# Minibinder mutants against a Verrucomicrobiaceae winged helix-turn-helix transcriptional regulator

Target: MSSSSRPCPALIARQASVFKALAHPGRMAMVHALADGPLPATQLATIAGCTPPTASRHLAVLRVAGVLRDERRGQQVFYHLSYPCVLSFAECIEHTEPDHQSSTPCCA

Starting binder: SNPGPMTYLDRVLVRALREAKSEDPDVQARARNTMKTIMEAKMQKAGVSLAEAVERHRAVLSEEQVELLKALLNQ

Modelled complex:
Amino acid sequence: MSSSSRPCPALIARQASVFKALAHPGRMAMVHALADGPLPATQLATIAGCTPPTASRHLAVLRVAGVLRDERRGQQVFYHLSYPCVLSFAECIEHTEPDHQSSTPCCA
Amino acid sequence: SNPGPMTYLDRVLVRALREAKSEDPDVQARARNTMKTIMEAKMQKAGVSLAEAVERHRAVLSEEQVELLKALLNQ
Repeated sequence: MSSSSRPCPALIARQASVFKALAHPGRMAMVHALADGPLPATQLATIAGCTPPTASRHLAVLRVAGVLRDERRGQQVFYHLSYPCVLSFAECIEHTEPDHQSSTPCCA
Repeated sequence: SNPGPMTYLDRVLVRALREAKSEDPDVQARARNTMKTIMEAKMQKAGVSLAEAVERHRAVLSEEQVELLKALLNQ
């Protein structure tokens, strides 16, 4: 039996903070880059097209939200996705059409 | 004809290969660094040689692009 049929308010808040952390193109780019395995910050900055200070800030936001975890390997720190299912959710969005025909083209 | 959907890293690699031919030296240098970074990450993750990593991407790379990668990574 599951311990609860409803998520508690703290869990809901944590889930919302995860989605907030993902709501930036540069941070989503880093998440996609990590789909193939862990990478150090310098490689993530290069692959995502971010300056080192910007990449450091993005990685901190993702780590605090629990989207990434760091793993020390000798003198380097590698970042790893804590929730690989984020990538599956992005794919799901592409495959699921809205119930309404409200997707009116924004061009004339 | 194009292969199926490319991963995010594959798309970044292809753009970097195109930009590596830029006459702007800053664009060229960043593109070459990006190419090197992506290929080294792929080699490290898979435990494979450069030749094997390049072969795995042959469907999306021209022969010119393959030679550019080999030249950049062997230097």

All structures and binding effects here are model predictions, and experiments might show otherwise.

## 1. Leu9→Val, Val12→Trp, Ile38→Thr and Lys45→Glu

This mutant scores below its parent, the starting binder, and is dropped. In the parent, Leu9 and Ile38 pack against target Ile47, Val12 grazes it, and Lys45 hydrogen-bonds to the backbone of target Asp36. The mutant has no reliable pose. Glu45 may be repelled by Asp36, but no single mutation can be blamed.

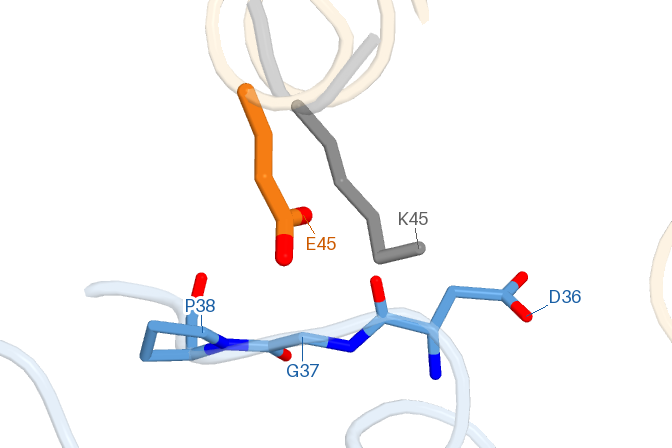
Lys45→Glu, overlaid on the parent's pose near target Asp36, Gly37 and Pro38, with the old side chain gray, the new one orange and target residues blue. Only one of the repeated predictions is pictured each time, with dashes for its possible hydrogen bonds; the discussion ignores those that don't recur across predictions.

## 2. Gln44→Tyr

The model rates this mutant less likely to bind. Gln44, on the binder's second helix, has no lasting target contact, and with tyrosine the pose is uncertain. The contacts leave the drop unexplained.

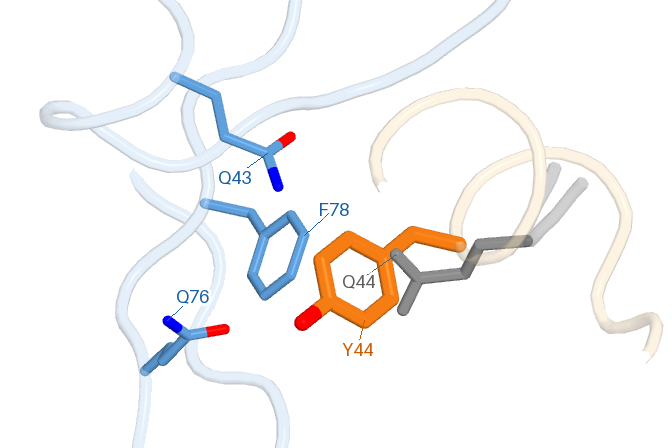
Gln44→Tyr near target Gln43, Gln76 and Phe78.

## 3. Thr37→His

Binding is predicted to be weaker. Binder Thr37 lies against Gln43, Thr46 and Ile47 on a target helix. The larger imidazole may not suit this parent's packing, though no dependable pose emerges to check that.

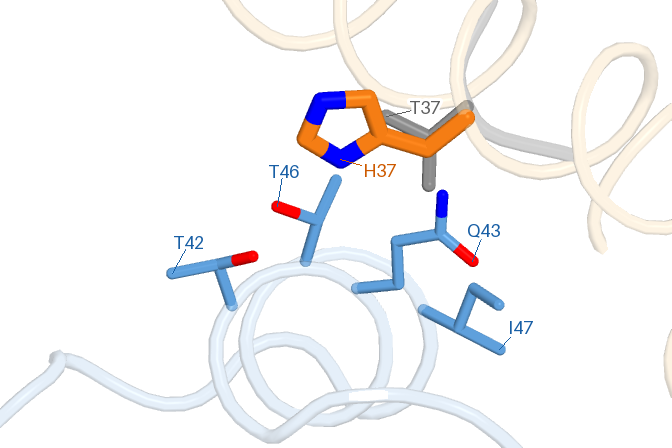
Thr37→His, overlaid on the parent's pose near target Thr42, Gln43, Thr46 and Ile47.

## 4. Tyr8→Glu, Leu9→Tyr, Ile38→Arg and Lys45→Glu

The combination is computed to be unfavorable. In the parent, Tyr8 covers target Ala29 and His32, while Leu9 and Ile38 meet target Ile47. The mutant cannot be placed with confidence. Charges on this largely nonpolar patch are a plausible cost, although the individual effects are unresolved.

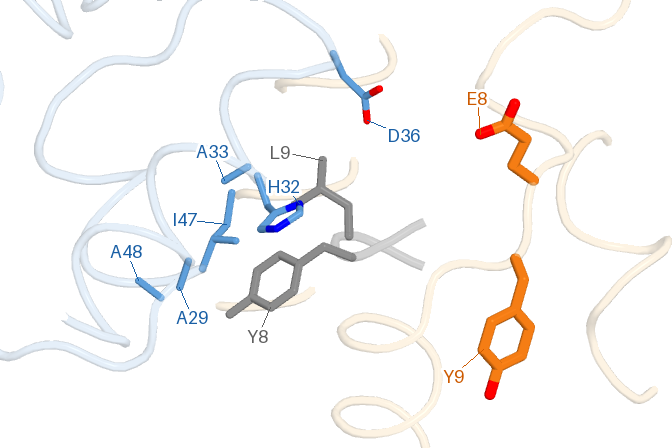
Leu9→Tyr and Tyr8→Glu, overlaid on the parent's pose near target Ala29, His32, Ala33 and Ile47.

## 5. Leu9→Tyr

On its own, this mutation scores below the parent. Leu9, on the binder's first helix, nestles against target Ala33 and Ile47. Tyrosine gives no settled pose, suggesting that its ring is too bulky here.

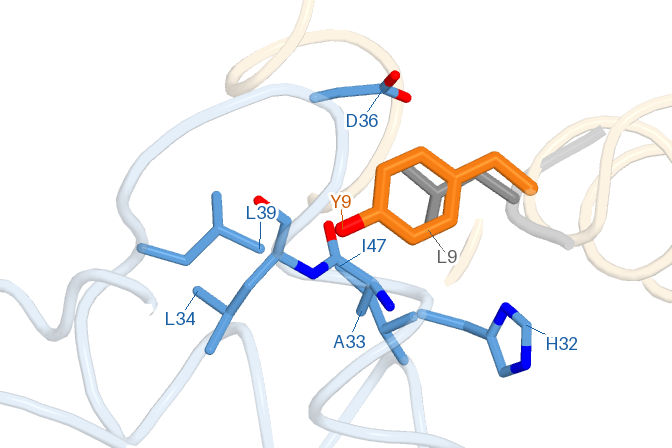
Leu9→Tyr, overlaid on the parent's pose near target His32, Ala33 and Ile47.

## 6. Thr34→Phe

This mutant is less likely to bind, by the model. Binder Thr34 only brushes target Thr46, and phenylalanine leaves the pose in doubt. There may be little room for a ring at this edge.

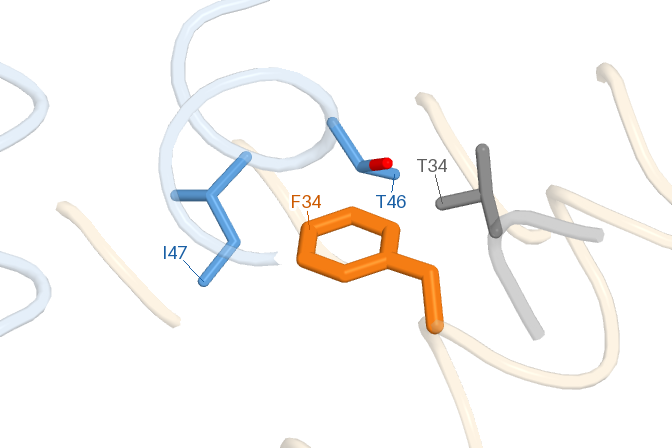
Thr34→Phe near target Thr46 and Ile47.

## 7. Lys45→Gln

The mutant is predicted to bind more tightly and becomes the parent. Lys45 hydrogen-bonds to the backbone of target Asp36. Gln45 instead bonds to the backbone of target Ala33 and Gly37 and packs along Asp36, Gly37 and Leu39. Binder Ala41 also gains contact with target Leu39. A neutral amide can both donate and accept hydrogen bonds, which probably suits the exposed backbone where this target helix turns into a loop.

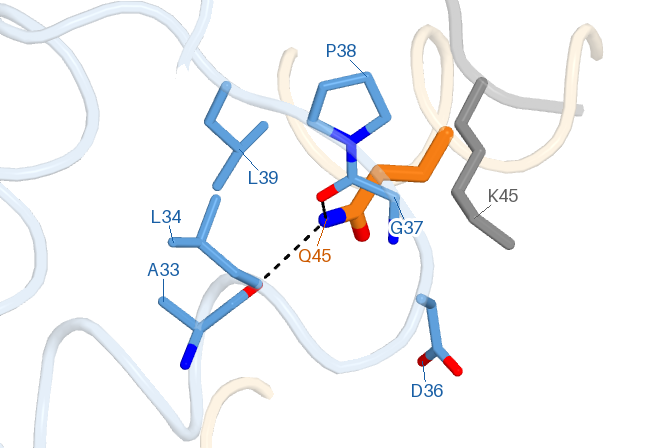
Lys45→Gln near target Ala33, Asp36, Gly37 and Leu39.

## 8. Ile38→Arg

Predicted binding falls sharply. Binder Ile38 only skims target Ile47 in this parent, yet arginine leaves no trustworthy pose. A long, charged side chain may be hard to accommodate beside that hydrophobic residue.

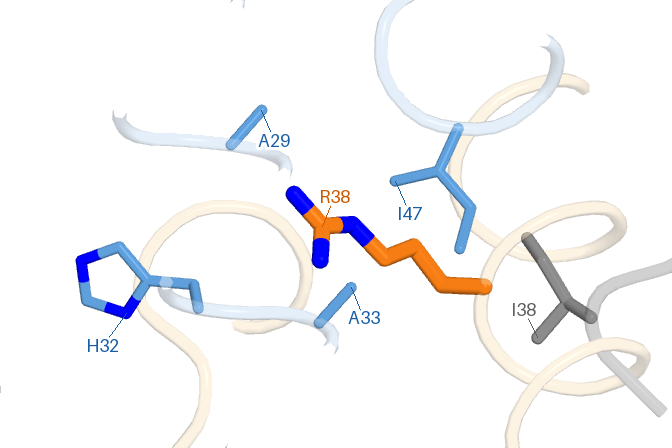
Ile38→Arg near target Ala29, His32, Ala33 and Ile47.

## 9. Pro5→Arg, Tyr8→Phe, Thr37→His and Gln44→Tyr

Together these score above the parent, and all are carried forward. Arg5 forms a salt bridge with target Glu94, where proline had no stable contact. Phe8 keeps tyrosine's packing on target Ala29, His32 and Ile47 and adds Ala108. His37 gives up threonine's contacts with target Gln43 and Ile47, but packs on Thr42 and Thr46 and hydrogen-bonds to the latter.

Gln44 touches only target Phe78 in the parent, whereas Tyr44 also spreads over Leu39, Pro40 and Gln43. Binder Glu40 gains a hydrogen bond to target Gln43, and binder Ala41 now packs against it.

His37 and Tyr44 were each unfavorable alone in the starting binder, so their effects seem to depend on the surrounding sequence, perhaps including Gln45. The gain cannot be assigned to any one mutation.

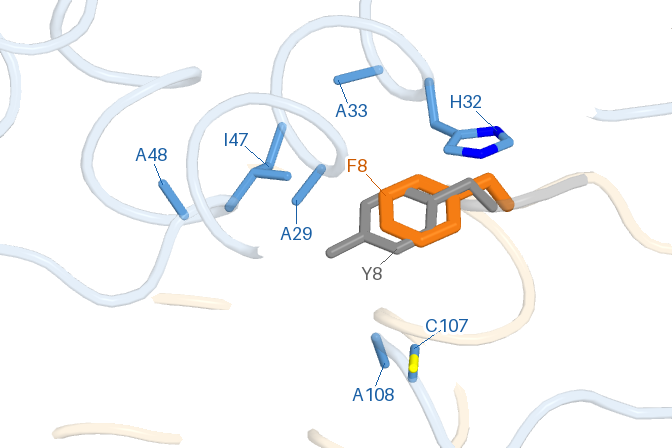
Tyr8→Phe near target Ala29, His32, Ile47 and Ala108.

## 10. Leu72→Lys

The computed outcome is essentially unchanged, so the parent stays. Position 72 is on the binder's fourth helix, where neither side chain holds a target contact.

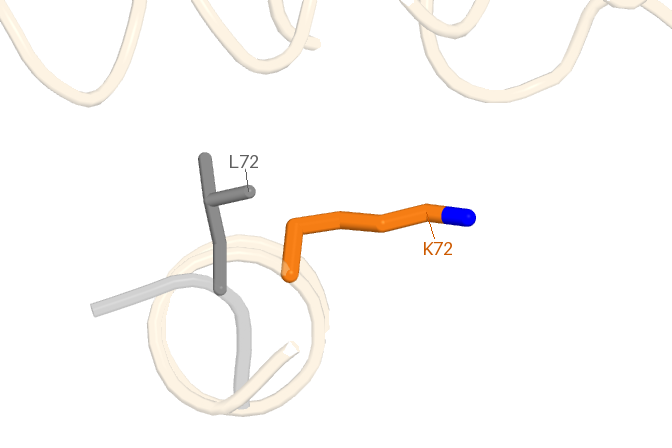
Leu72→Lys, with no target residue close enough to draw.

## 11. His37→Phe

By the model, this mutant is far less likely to bind. Binder His37 rests on target Thr42 and Thr46, with a hydrogen bond to Thr46. Phenylalanine cannot make that bond, and the pose becomes unreliable. In this parent, the ring's polarity appears to matter.

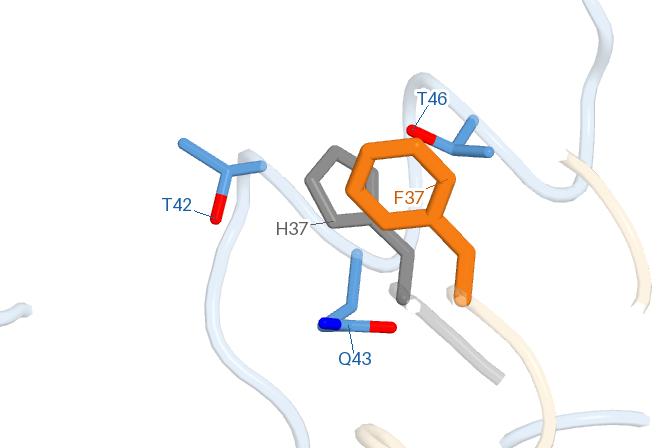
His37→Phe near target Thr42, Gln43 and Thr46.

## 12. His57→Gln and Glu67→Ala

The pair is computed to be favorable, and the mutant is the new parent. These positions, on the binder's third and fourth helices, make no steady target contact before or after. An effect on the binder's own fold is possible, but the contacts do not explain the gain.

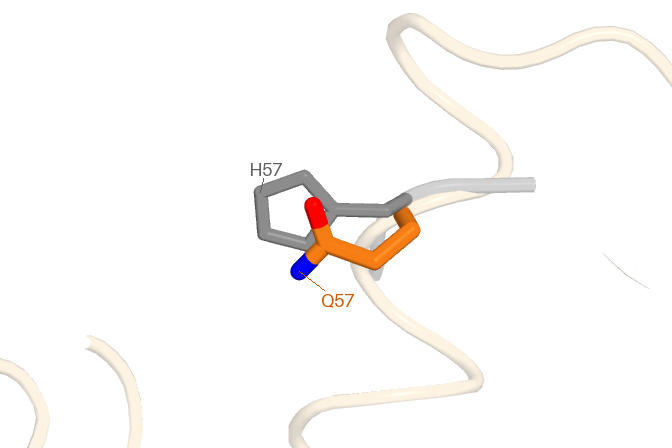
His57→Gln, with no target residue near enough to show.

## 13. Ala71→Glu

This mutant scores about level with the parent and is not kept. Neither alanine nor glutamate engages the target from this spot on the binder's fourth helix, consistent with the added charge making little difference.

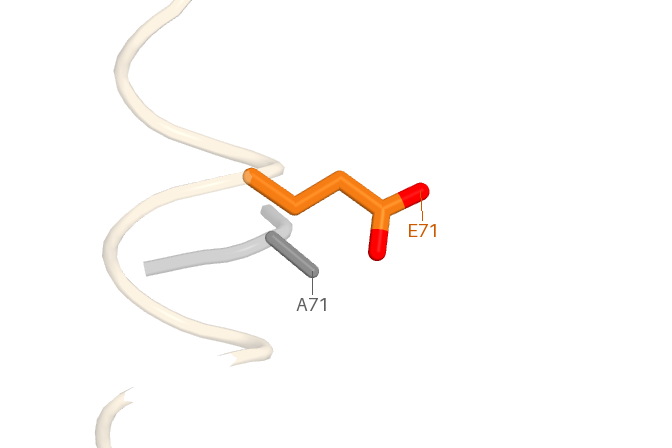
Ala71→Glu, with no target residue within drawing range.

## 14. Leu9→Met

The mutant is predicted to bind more weakly. Met9 packs on target Ala33 and Ile47 as leucine does, but binder Ile38 loses its contact with Ile47. The longer side chain may disturb the packing between the two binder helices and the target.

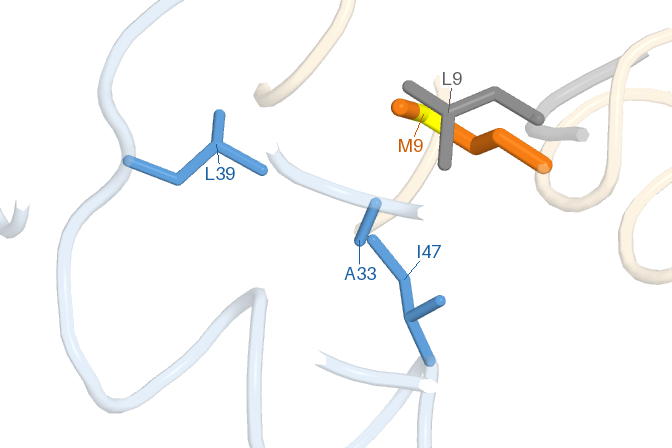
Leu9→Met near target Ala33, Leu39 and Ile47.

## 15. Leu9→Val

This mutant scores above the parent and replaces it. Val9 retains leucine's contacts with target Ala33 and Ile47, so the contacts alone do not account for the improvement. Given the results with tyrosine and methionine, a compact side chain probably fits best. Valine was also part of mutant 1, where the accompanying mutations or the different parent may have masked its benefit.

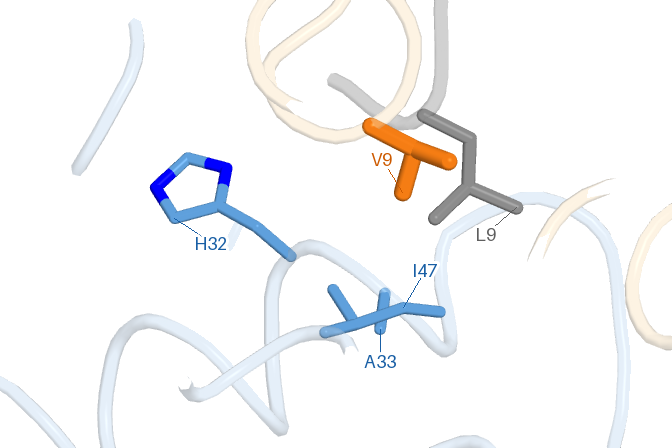
Leu9→Val near target His32, Ala33 and Ile47.

## 16. Tyr44→Arg

The mutation is computed to be strongly unfavorable. In this parent, Tyr44 packs on target Leu39, Pro40, Gln43 and Phe78 and hydrogen-bonds to Gln76. Arginine keeps only Pro40 and Phe78. Elsewhere, binder Phe8 and Val9 lose target Ile47, and binder His37 loses target Thr42. Tyrosine's ring and hydroxyl therefore seem to help seat the whole binder.

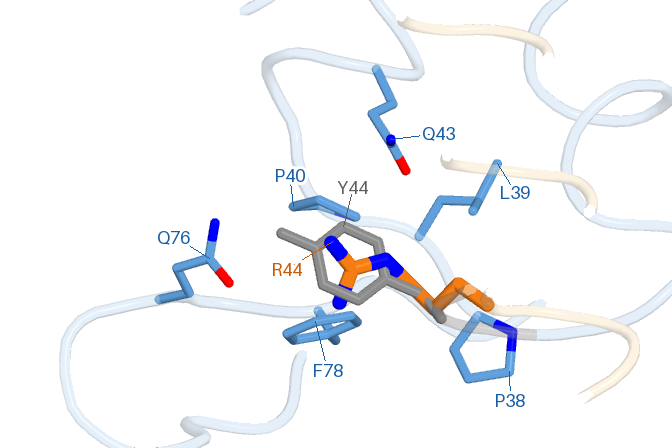
Tyr44→Arg near target Leu39, Pro40, Gln43, Gln76 and Phe78.

## 17. Phe8→Val, Arg11→Asn, Glu40→Asp and Gln45→Asp

This mutant scores far below the parent and is set aside. In the parent, Phe8 covers target Ala29, His32 and Ile47, and Arg11 grazes target Glu94. Glu40 bonds to target Gln43, and Gln45 to the target backbone. No credible pose remains. Every replacement is shorter and may fall short of its partners, and Asp45 could repel target Asp36, but these effects cannot be separated.

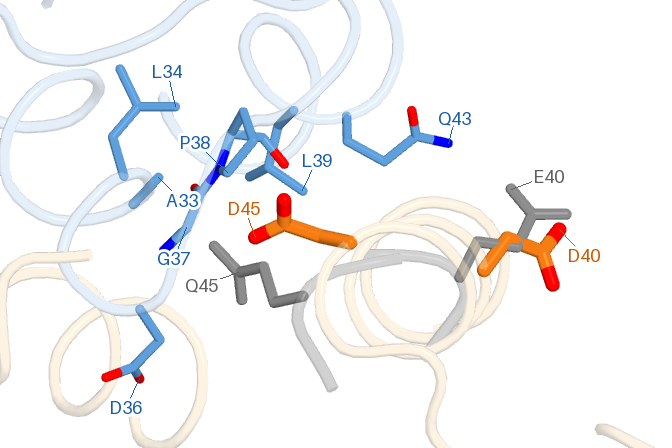
Gln45→Asp and Glu40→Asp, overlaid on the parent's pose near target Ala33, Asp36, Gly37 and Gln43.

## The best design and what the target wants

Mutant 15 is the best overall. It scores far above the starting binder, and its interface is predicted with confidence. It carries Pro5→Arg, Tyr8→Phe, Leu9→Val, Thr37→His, Gln44→Tyr, Lys45→Gln, His57→Gln and Glu67→Ala.

Final binder: SNPGRMTFVDRVLVRALREAKSEDPDVQARARNTMKHIMEAKMYQAGVSLAEAVERQRAVLSEEQVALLKALLNQ

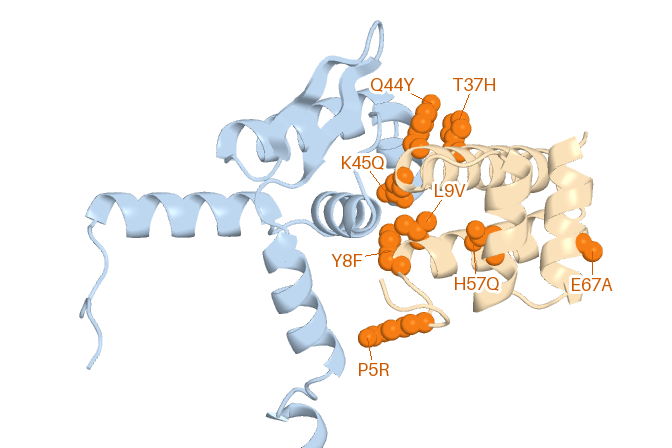
The whole final complex, with the target pale blue, the binder pale orange and side chains that differ from the start as orange spheres.

The predictions favor nonpolar cover for the patch formed by target Ala29, His32, Ala33 and Ile47. The binder supplies an aromatic ring at position 8, a compact valine at 9 and an isoleucine at 38. Arg5's salt bridge is not among the final design's contacts, so there is less reason to think it essential.

Along the binder's second helix, the model prefers side chains that both pack and hydrogen-bond. Gln45 meets the target backbone at Ala33 and Gly37, and Glu40 pairs with target Gln43. His37 bonds to target Thr46, while Tyr44 spans target Leu39, Pro40 and Phe78 and bonds to Gln76. These last two binder residues are favored only in the later sequence context. The small binder residues Thr34 and Ala41 fill in against target Thr46 and Leu39, respectively.

The predictions argue against tyrosine or methionine at binder position 9, phenylalanine at 34 or 37, and arginine at 38 or 44. Acidic residues at 45 also look risky, though they appear only in combined mutants.